# Shaping a helical minibinder against a DUF4625 protein

The surface this binder covers is a patch of strands and loops, where aromatic and aliphatic side chains lie among polar and charged ones. It belongs to a DUF4625 domain-containing protein from a Bacteroidota bacterium, and the sequence shown may be a single domain of it. The binder is a helical miniprotein of 92 residues.

Target sequence: MKKFIPLISILTIIAFSCAKDQKATIRFCDFISLNEPCIGESTEFPVKSKVWVLLKLNTPSNGETITGNLYALNGNKKVFIGAQDFKLDPGESYAIDYMVFNDRGEFMVEFINEEGNSLVKKRIKIL

Starting binder: MSELEKAENALAAAVKVYSKIFKKGSIEKAGLTEKEVKDALKGFQAYYKYLKKNMDTKDKLIKLMLKHLKERIETLQELLGGEYNDFDFDAN

Computed backbone of the complex, before any changes:
């Protein structure tokens, strides 16, 4: 009975798809502190919340501008809402700011570099 | 326990209370007492004082943290009917 060997290979391929080419991470936090950088980490927040957005680069910044794009998600459509530049000096790995969400719905935050390449994206639901 | 650890513990407790109020929509719907809300307010005030005393207040991240703390302190003061508006944000 050798039917499970192909399943292991398939699972490996699926795992690569899930981890594909992200060069950074996003965390959404209720609050931040000196010892606990992300308090109340979640992907769901109440409307009119101030949500801390923590960007961590896997490789320290080279000094390029990184732009955070915000989209509202409507079914399969993305609707651009706005952008915010995140300023990192060369050698920095973290950018932190908060966003305010005044409307209920599902949104996506995406960070892009100056070349327009997506570094990371993450969904957030506002209830 | 160090001064920082005490401030961190008080902040974490305050954040939990604050989150419950806004997820549930009111102090009453969150099942919180006035004392629990007052303790959360004190936790945010203590952390604000800690940052002002011990950190470089010209640092960008520290400025953002102080701004957010001030907003949470003012919000809880308003929810408590303004009874606790005597906190001095400018002291250091």

All structures and outcomes here are predictions from models, untested by experiment. Each variant carries replacements in the binder and is compared with the baseline, the best design up to that point.

## E8S and L69S

Binder Glu8, in helix 1, hydrogen-bonds to target Ser33 and the backbone of Leu34 and Asn35. Binder Leu69, in helix 3, rests against target Phe31. When both become serine, predicted affinity falls sharply, and the baseline stays.

No reliable bound arrangement emerges. Serine is probably too short for either job, though the two losses cannot be separated.

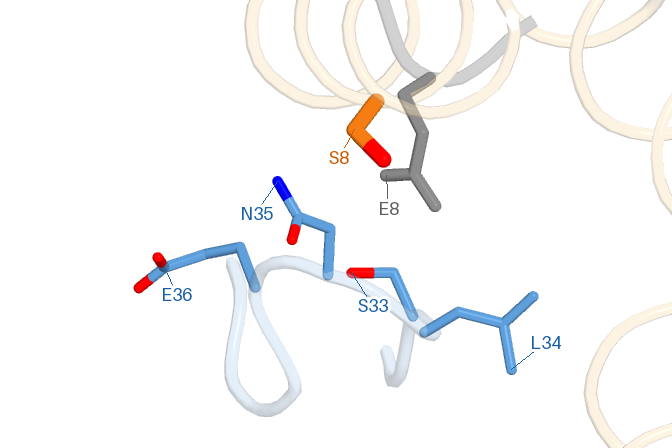
E8S beside target Ser33, Leu34, Asn35 and Glu36, with the old side chain gray, the new one orange and target residues blue. These views use one predicted model apiece and draw its polar contacts as dashes; the description keeps to bonds found in a majority of the models.

## V15L and Y47W

Binder Val15 touches target Asp30, Phe31 and Ile39. Binder Tyr47, in helix 2, lies against target Ser33 and hydrogen-bonds to the Leu34 backbone. With both enlarged, computed binding goes far down, and the pair is dropped.

The binder cannot be placed with confidence. Leucine may crowd a snug site, while tryptophan lacks tyrosine's hydroxyl.

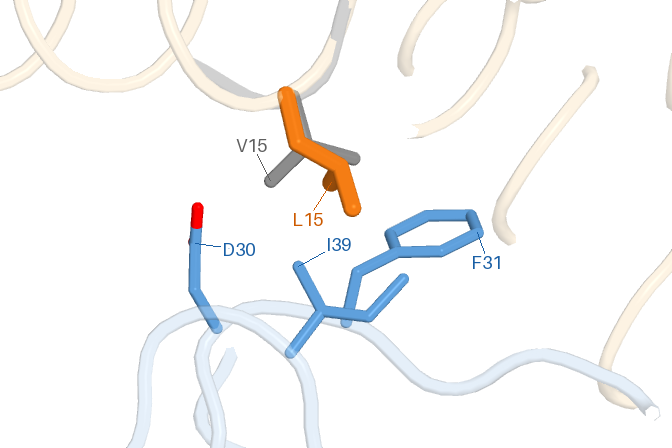
V15L, laid onto the earlier design's pose, with target Asp30, Phe31 and Ile39.

## L69Y

Tyrosine replaces binder Leu69, a neighbor of target Phe31. Predicted affinity is essentially unchanged, so leucine stays.

Tyr69 keeps that contact and hydrogen-bonds to the backbone of target Ile32. Other binder aromatics gain contacts, but binder Leu4, Leu11 and Val15 lose some, so the changes may cancel.

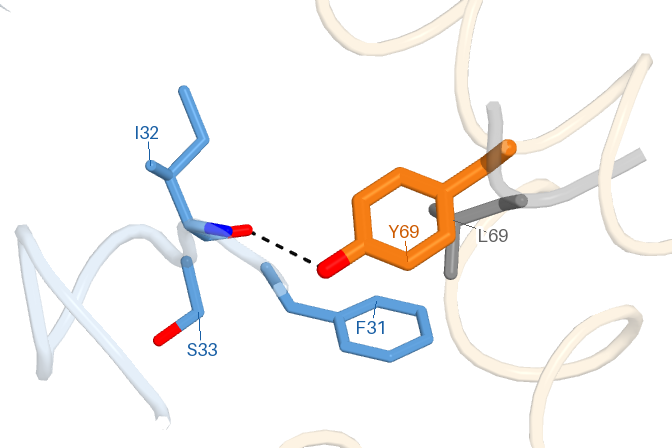
L69Y with target Phe31, Ile32 and Ser33.

## Y50F and I62R

Binder Tyr50 leans on target Leu34, which binder Ile62 only grazes. Changing them to phenylalanine and arginine has a neutral predicted effect, and neither is kept.

Phe50 only brushes Leu34 and Arg62 finds no lasting partner, while binder Phe22 picks up target Lys48 and Ser49. Neither the tyrosine hydroxyl nor the isoleucine appears essential.

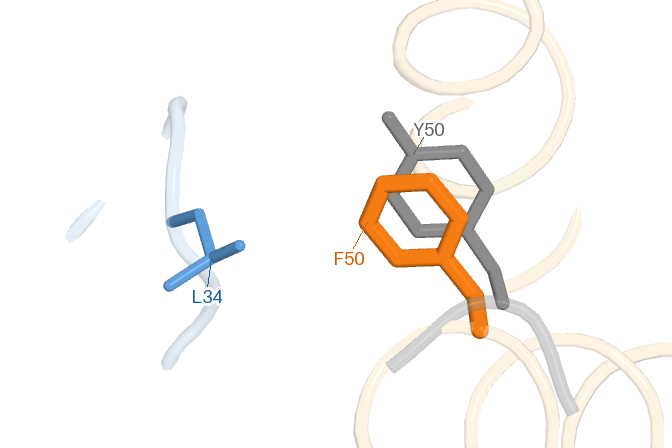
Y50F next to target Leu34.

## L61M

Binder Leu61, in helix 3, sits against target Ile32 and Ile96. With methionine here, the modelled interaction gets weaker, and leucine is retained.

Met61 touches the same residues, so the contacts do not explain the result. Branched leucine may simply fit better than a more flexible chain.

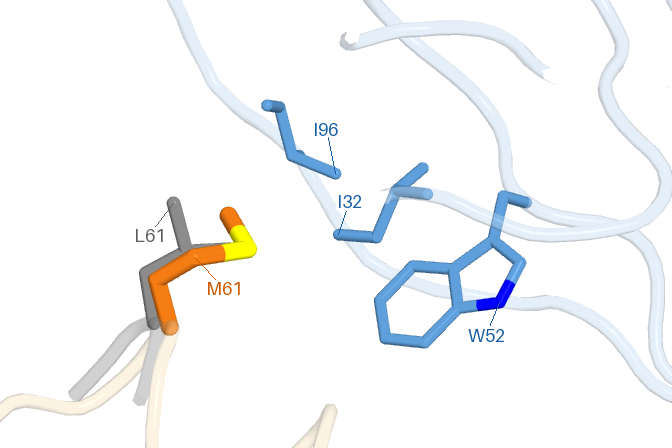
L61M among target Ile32, Trp52 and Ile96.

## L64M and K67D

In helix 3, binder Leu64 contacts target Trp52, and binder Lys67 skims target Tyr98. They become methionine and aspartate. Predicted affinity rises, and this variant becomes the baseline.

Met64 reaches target Asp97 and Tyr98 as well as Trp52, while Asp67 has no stable partner. Broader packing could help, as could removing a positive charge from a helix that faces target Lys50. This variant alone cannot say which matters.

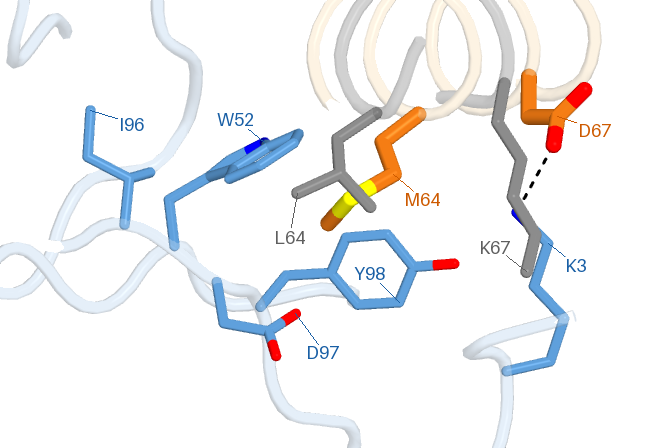
L64M and K67D with target Lys3, Trp52, Ile96, Asp97 and Tyr98.

## M64L

Binder Met64, spanning target Trp52, Asp97 and Tyr98, reverts to leucine while binder Asp67 remains. Computed binding holds about level, and the baseline keeps methionine.

Leu64 touches Trp52 and Tyr98. Since either side chain serves, K67D probably accounts for much of the preceding gain, perhaps through longer-range electrostatics.

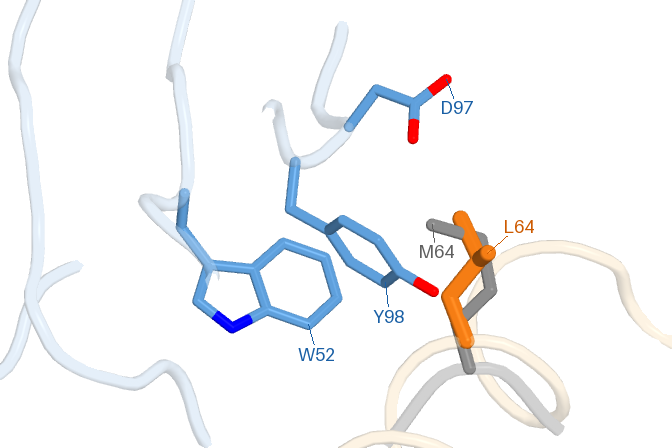
M64L facing target Trp52, Asp97 and Tyr98.

## M64L and H68Y

The same reversion now accompanies tyrosine in place of binder His68, which touches target Phe31, Lys50 and Trp52 and hydrogen-bonds to Trp52. The modelled interface deteriorates, and the baseline stands.

Tyr68 adds target Tyr98 but loses the hydrogen bond, and Leu64 touches only Trp52. The salt bridge from binder Arg72 to target Asp30 also disappears. As M64L alone changes little, the cause is likely the tyrosine or the combination.

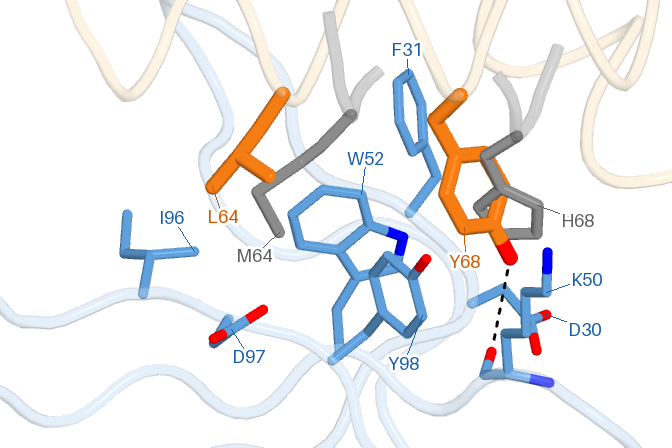
H68Y and M64L with target residues including Phe31, Lys50, Trp52 and Tyr98.

## L11Y and S19G

Binder Leu11 nestles among target Phe31, Ser33 and Ile39, while binder Ser19 just reaches target Asp30. With tyrosine and glycine in their places, the predicted effect is strongly negative, and both are discarded.

Tyr11 keeps its neighbors and even hydrogen-bonds to the target Ile32 backbone, while Gly19 makes no lasting contact. These contacts hardly explain the loss. Tyrosine may strain the fit, or glycine may destabilize helix 1.

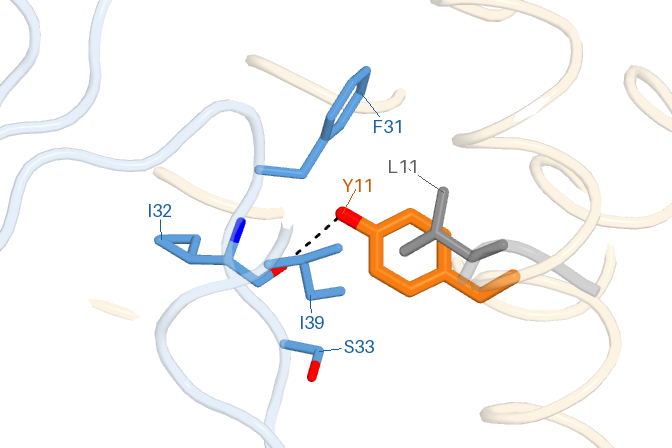
L11Y among target Phe31, Ile32, Ser33 and Ile39.

## K60E and M65F

Binder Lys60, with no regular target partner, becomes glutamate, and binder Met65, lying on target Ile32 and Ser33, becomes phenylalanine. The modelled interaction gets much weaker, so neither is adopted.

Glu60 is also unengaged. Phe65 trades Ser33 for target Trp52, and binder Leu61 loses Ile32 and Trp52. The rigid ring may displace this neighbor, although the charge reversal could contribute.

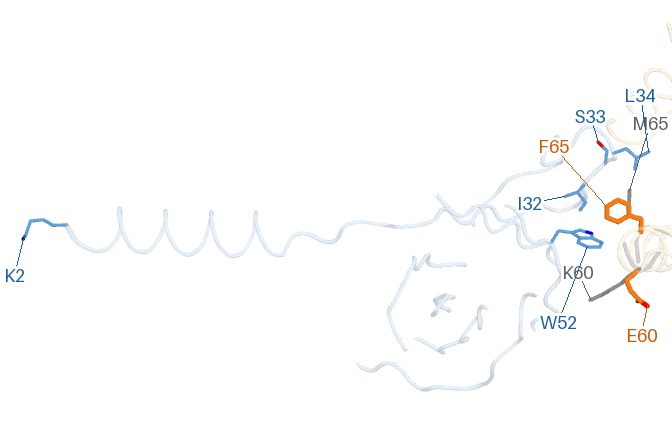
M65F and K60E with target Lys2, Ile32, Ser33, Leu34 and Trp52.

## R72M

Binder Arg72, in helix 3, forms a salt bridge with target Asp30 and touches target Phe31. With methionine instead, computed binding goes up, giving a new baseline.

Met72 keeps the Phe31 contact, and binder Ser19 now hydrogen-bonds to Asp30. A salt bridge must repay the cost of stripping water from its charges, so a nonpolar chain beside the ring, with serine tending the aspartate, may be the better bargain.

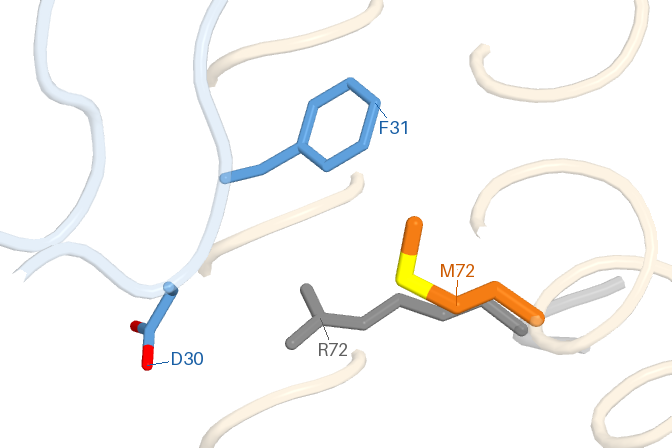
R72M beside target Asp30 and Phe31.

## L61K and M65Y

Binder Leu61 contacts target Ile32, Trp52 and Ile96, and binder Met65 contacts target Phe31, Ile32 and Ser33. When they become lysine and tyrosine, predicted affinity falls steeply, and the baseline holds.

The model finds no dependable docking. A charge and a bulky ring are both plausible misfits on this hydrophobic patch.

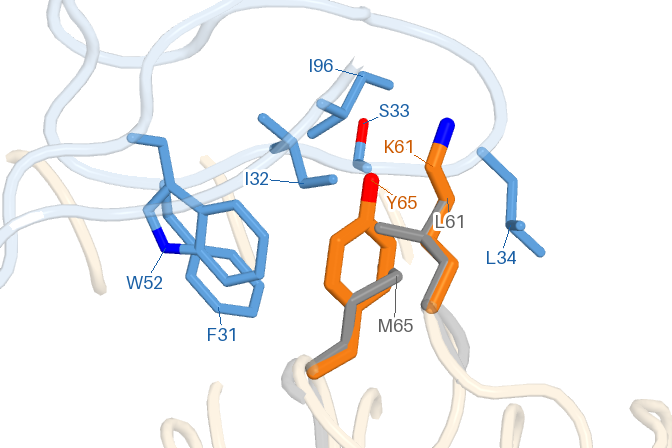
M65Y and L61K, laid onto the earlier design's pose, with target residues including Phe31, Ile32, Trp52 and Ile96.

## F22L

Leucine replaces binder Phe22, which lies in helix 1 against target Pro46, Lys48 and Ser49. The modelled interaction is about as strong as before, and phenylalanine remains.

Leu22 retains only Pro46, suggesting that the other contacts add little.

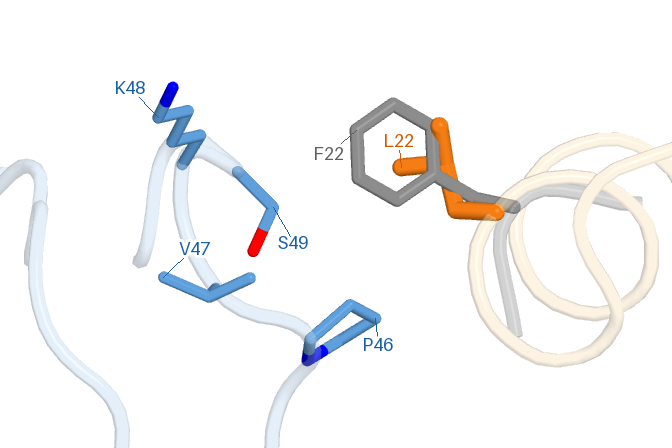
F22L near target Pro46, Val47, Lys48 and Ser49.

## K23P and E71D

Binder Lys23 touches target Pro46, and binder Glu71 forms a salt bridge with target Lys50. Proline and aspartate in their places leave predicted affinity about level and are not carried forward.

Both interactions survive, although binder Ser19 loses its bond to target Asp30. Positions 23 and 71 seem forgiving.

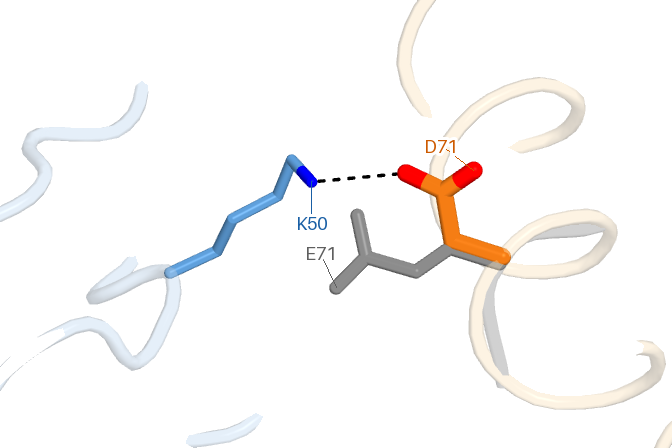
E71D opposite target Lys50.

## L11M and L69F

Binder Leu11 and Leu69 both contact target Phe31, and Leu11 also meets target Ser33 and Ile39. With methionine and phenylalanine respectively, the modelled interface deteriorates greatly, so the leucines stay.

Met11 keeps only Ile39. Phe69 still touches Phe31, now joined by binder Tyr18 and Phe44, but binder Val15 and Ser19 lose their hold on target Asp30. Repacking around Phe31 may push helix 1 out of place.

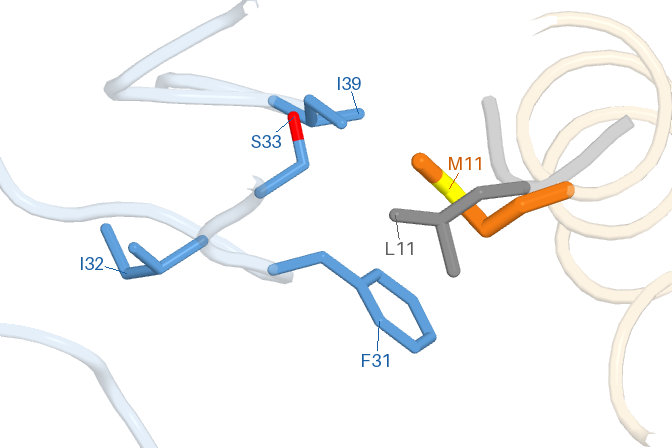
L11M with target Phe31, Ile32, Ser33 and Ile39.

## H68Y

Binder His68, hydrogen-bonded to target Trp52 and touching Phe31 and Lys50, becomes tyrosine, this time alone. Computed binding scarcely moves, and histidine stays.

Tyr68 keeps those neighbors without the hydrogen bond, so ring packing may matter more. The earlier loss with this replacement may depend on Leu64 or Arg72, both then present in the binder.

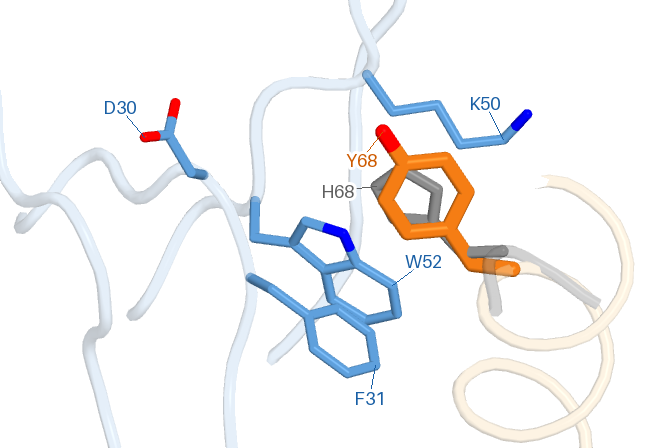
H68Y with target Asp30, Phe31, Lys50 and Trp52.

## F22Y

Binder Phe22, against target Pro46, Lys48 and Ser49, gains a hydroxyl. The predicted effect is negligible, and the baseline is unchanged.

Tyr22 touches Pro46 and Ser49. Together with F22L, this suggests a site with loose shape requirements.

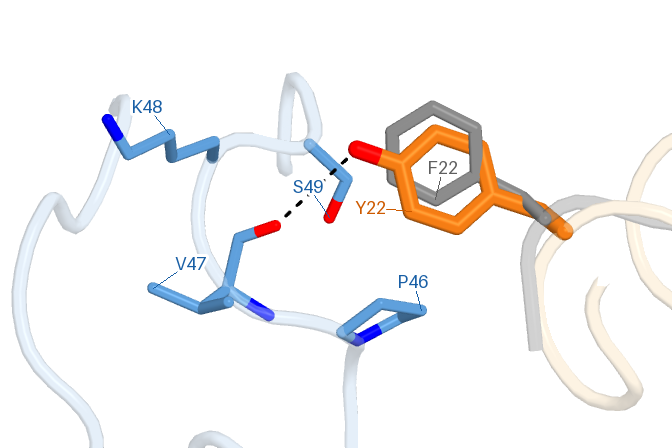
F22Y near target Pro46, Val47, Lys48 and Ser49.

## S19G and L61N

Binder Ser19 hydrogen-bonds to target Asp30, and binder Leu61 covers target Ile32, Trp52 and Ile96. With glycine and asparagine there, computed binding goes down sharply, and the variant is set aside.

Gly19 loses the bond, Asn61 only grazes Ile96, and binder Met64 lets go of target Tyr98. Lost hydrophobic packing and a looser helix 1 could each contribute.

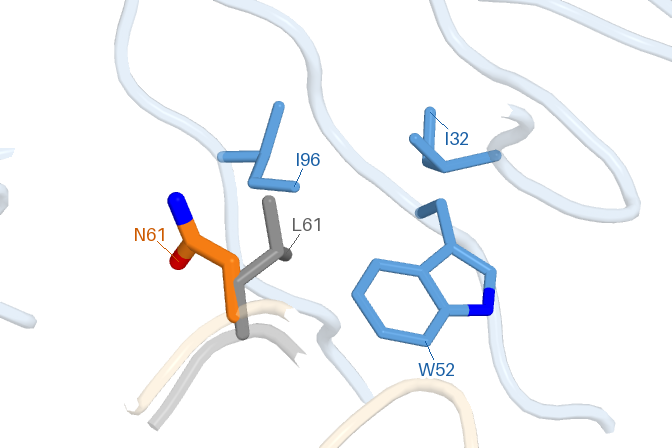
L61N with target Ile32, Trp52 and Ile96.

## The final design

The best design carries L64M, K67D and R72M. Its modelled interface is confident, and its predicted affinity is far above that of the starting binder.

Final binder: MSELEKAENALAAAVKVYSKIFKKGSIEKAGLTEKEVKDALKGFQAYYKYLKKNMDTKDKLIKMMLDHLKEMIETLQELLGGEYNDFDFDAN

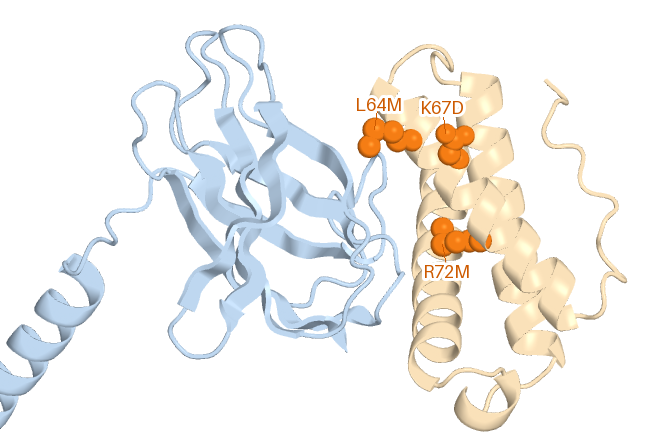
The final complex, with the target pale blue, the binder pale orange and the side chains changed by L64M, K67D and R72M as orange spheres.

## What this target wants from a binder

The predictions favor well-fitted nonpolar side chains over target Phe31, Ile32, Ile39, Trp52 and Ile96. In the binder, that means leucine at 11, 61 and 69, valine at 15, and methionine at 65 and 72. Position 64 takes methionine or leucine, and 68 and 69 can each accept tyrosine in the backgrounds where it is tried alone.

Around this core, the favored models use binder Glu8 and Tyr47 to hydrogen-bond to the target's Ser33 to Asn35 loop, while binder Tyr50, Leu51 and Met55 surround target Leu34. Binder Ser19 meets target Asp30, and an acidic residue at 71 pairs with target Lys50. Aspartate appears preferable to lysine at binder position 67, whereas 22 and 23 are permissive.

The predictions argue against replacing binder Leu61, even with methionine. They also disfavor variants with aromatic rings at 11 or 65, glycine at 19, serines at 8 and 69, larger residues at 15 and 47, or L11M with L69F. Those warnings come from paired replacements, so the blame within each pair remains uncertain.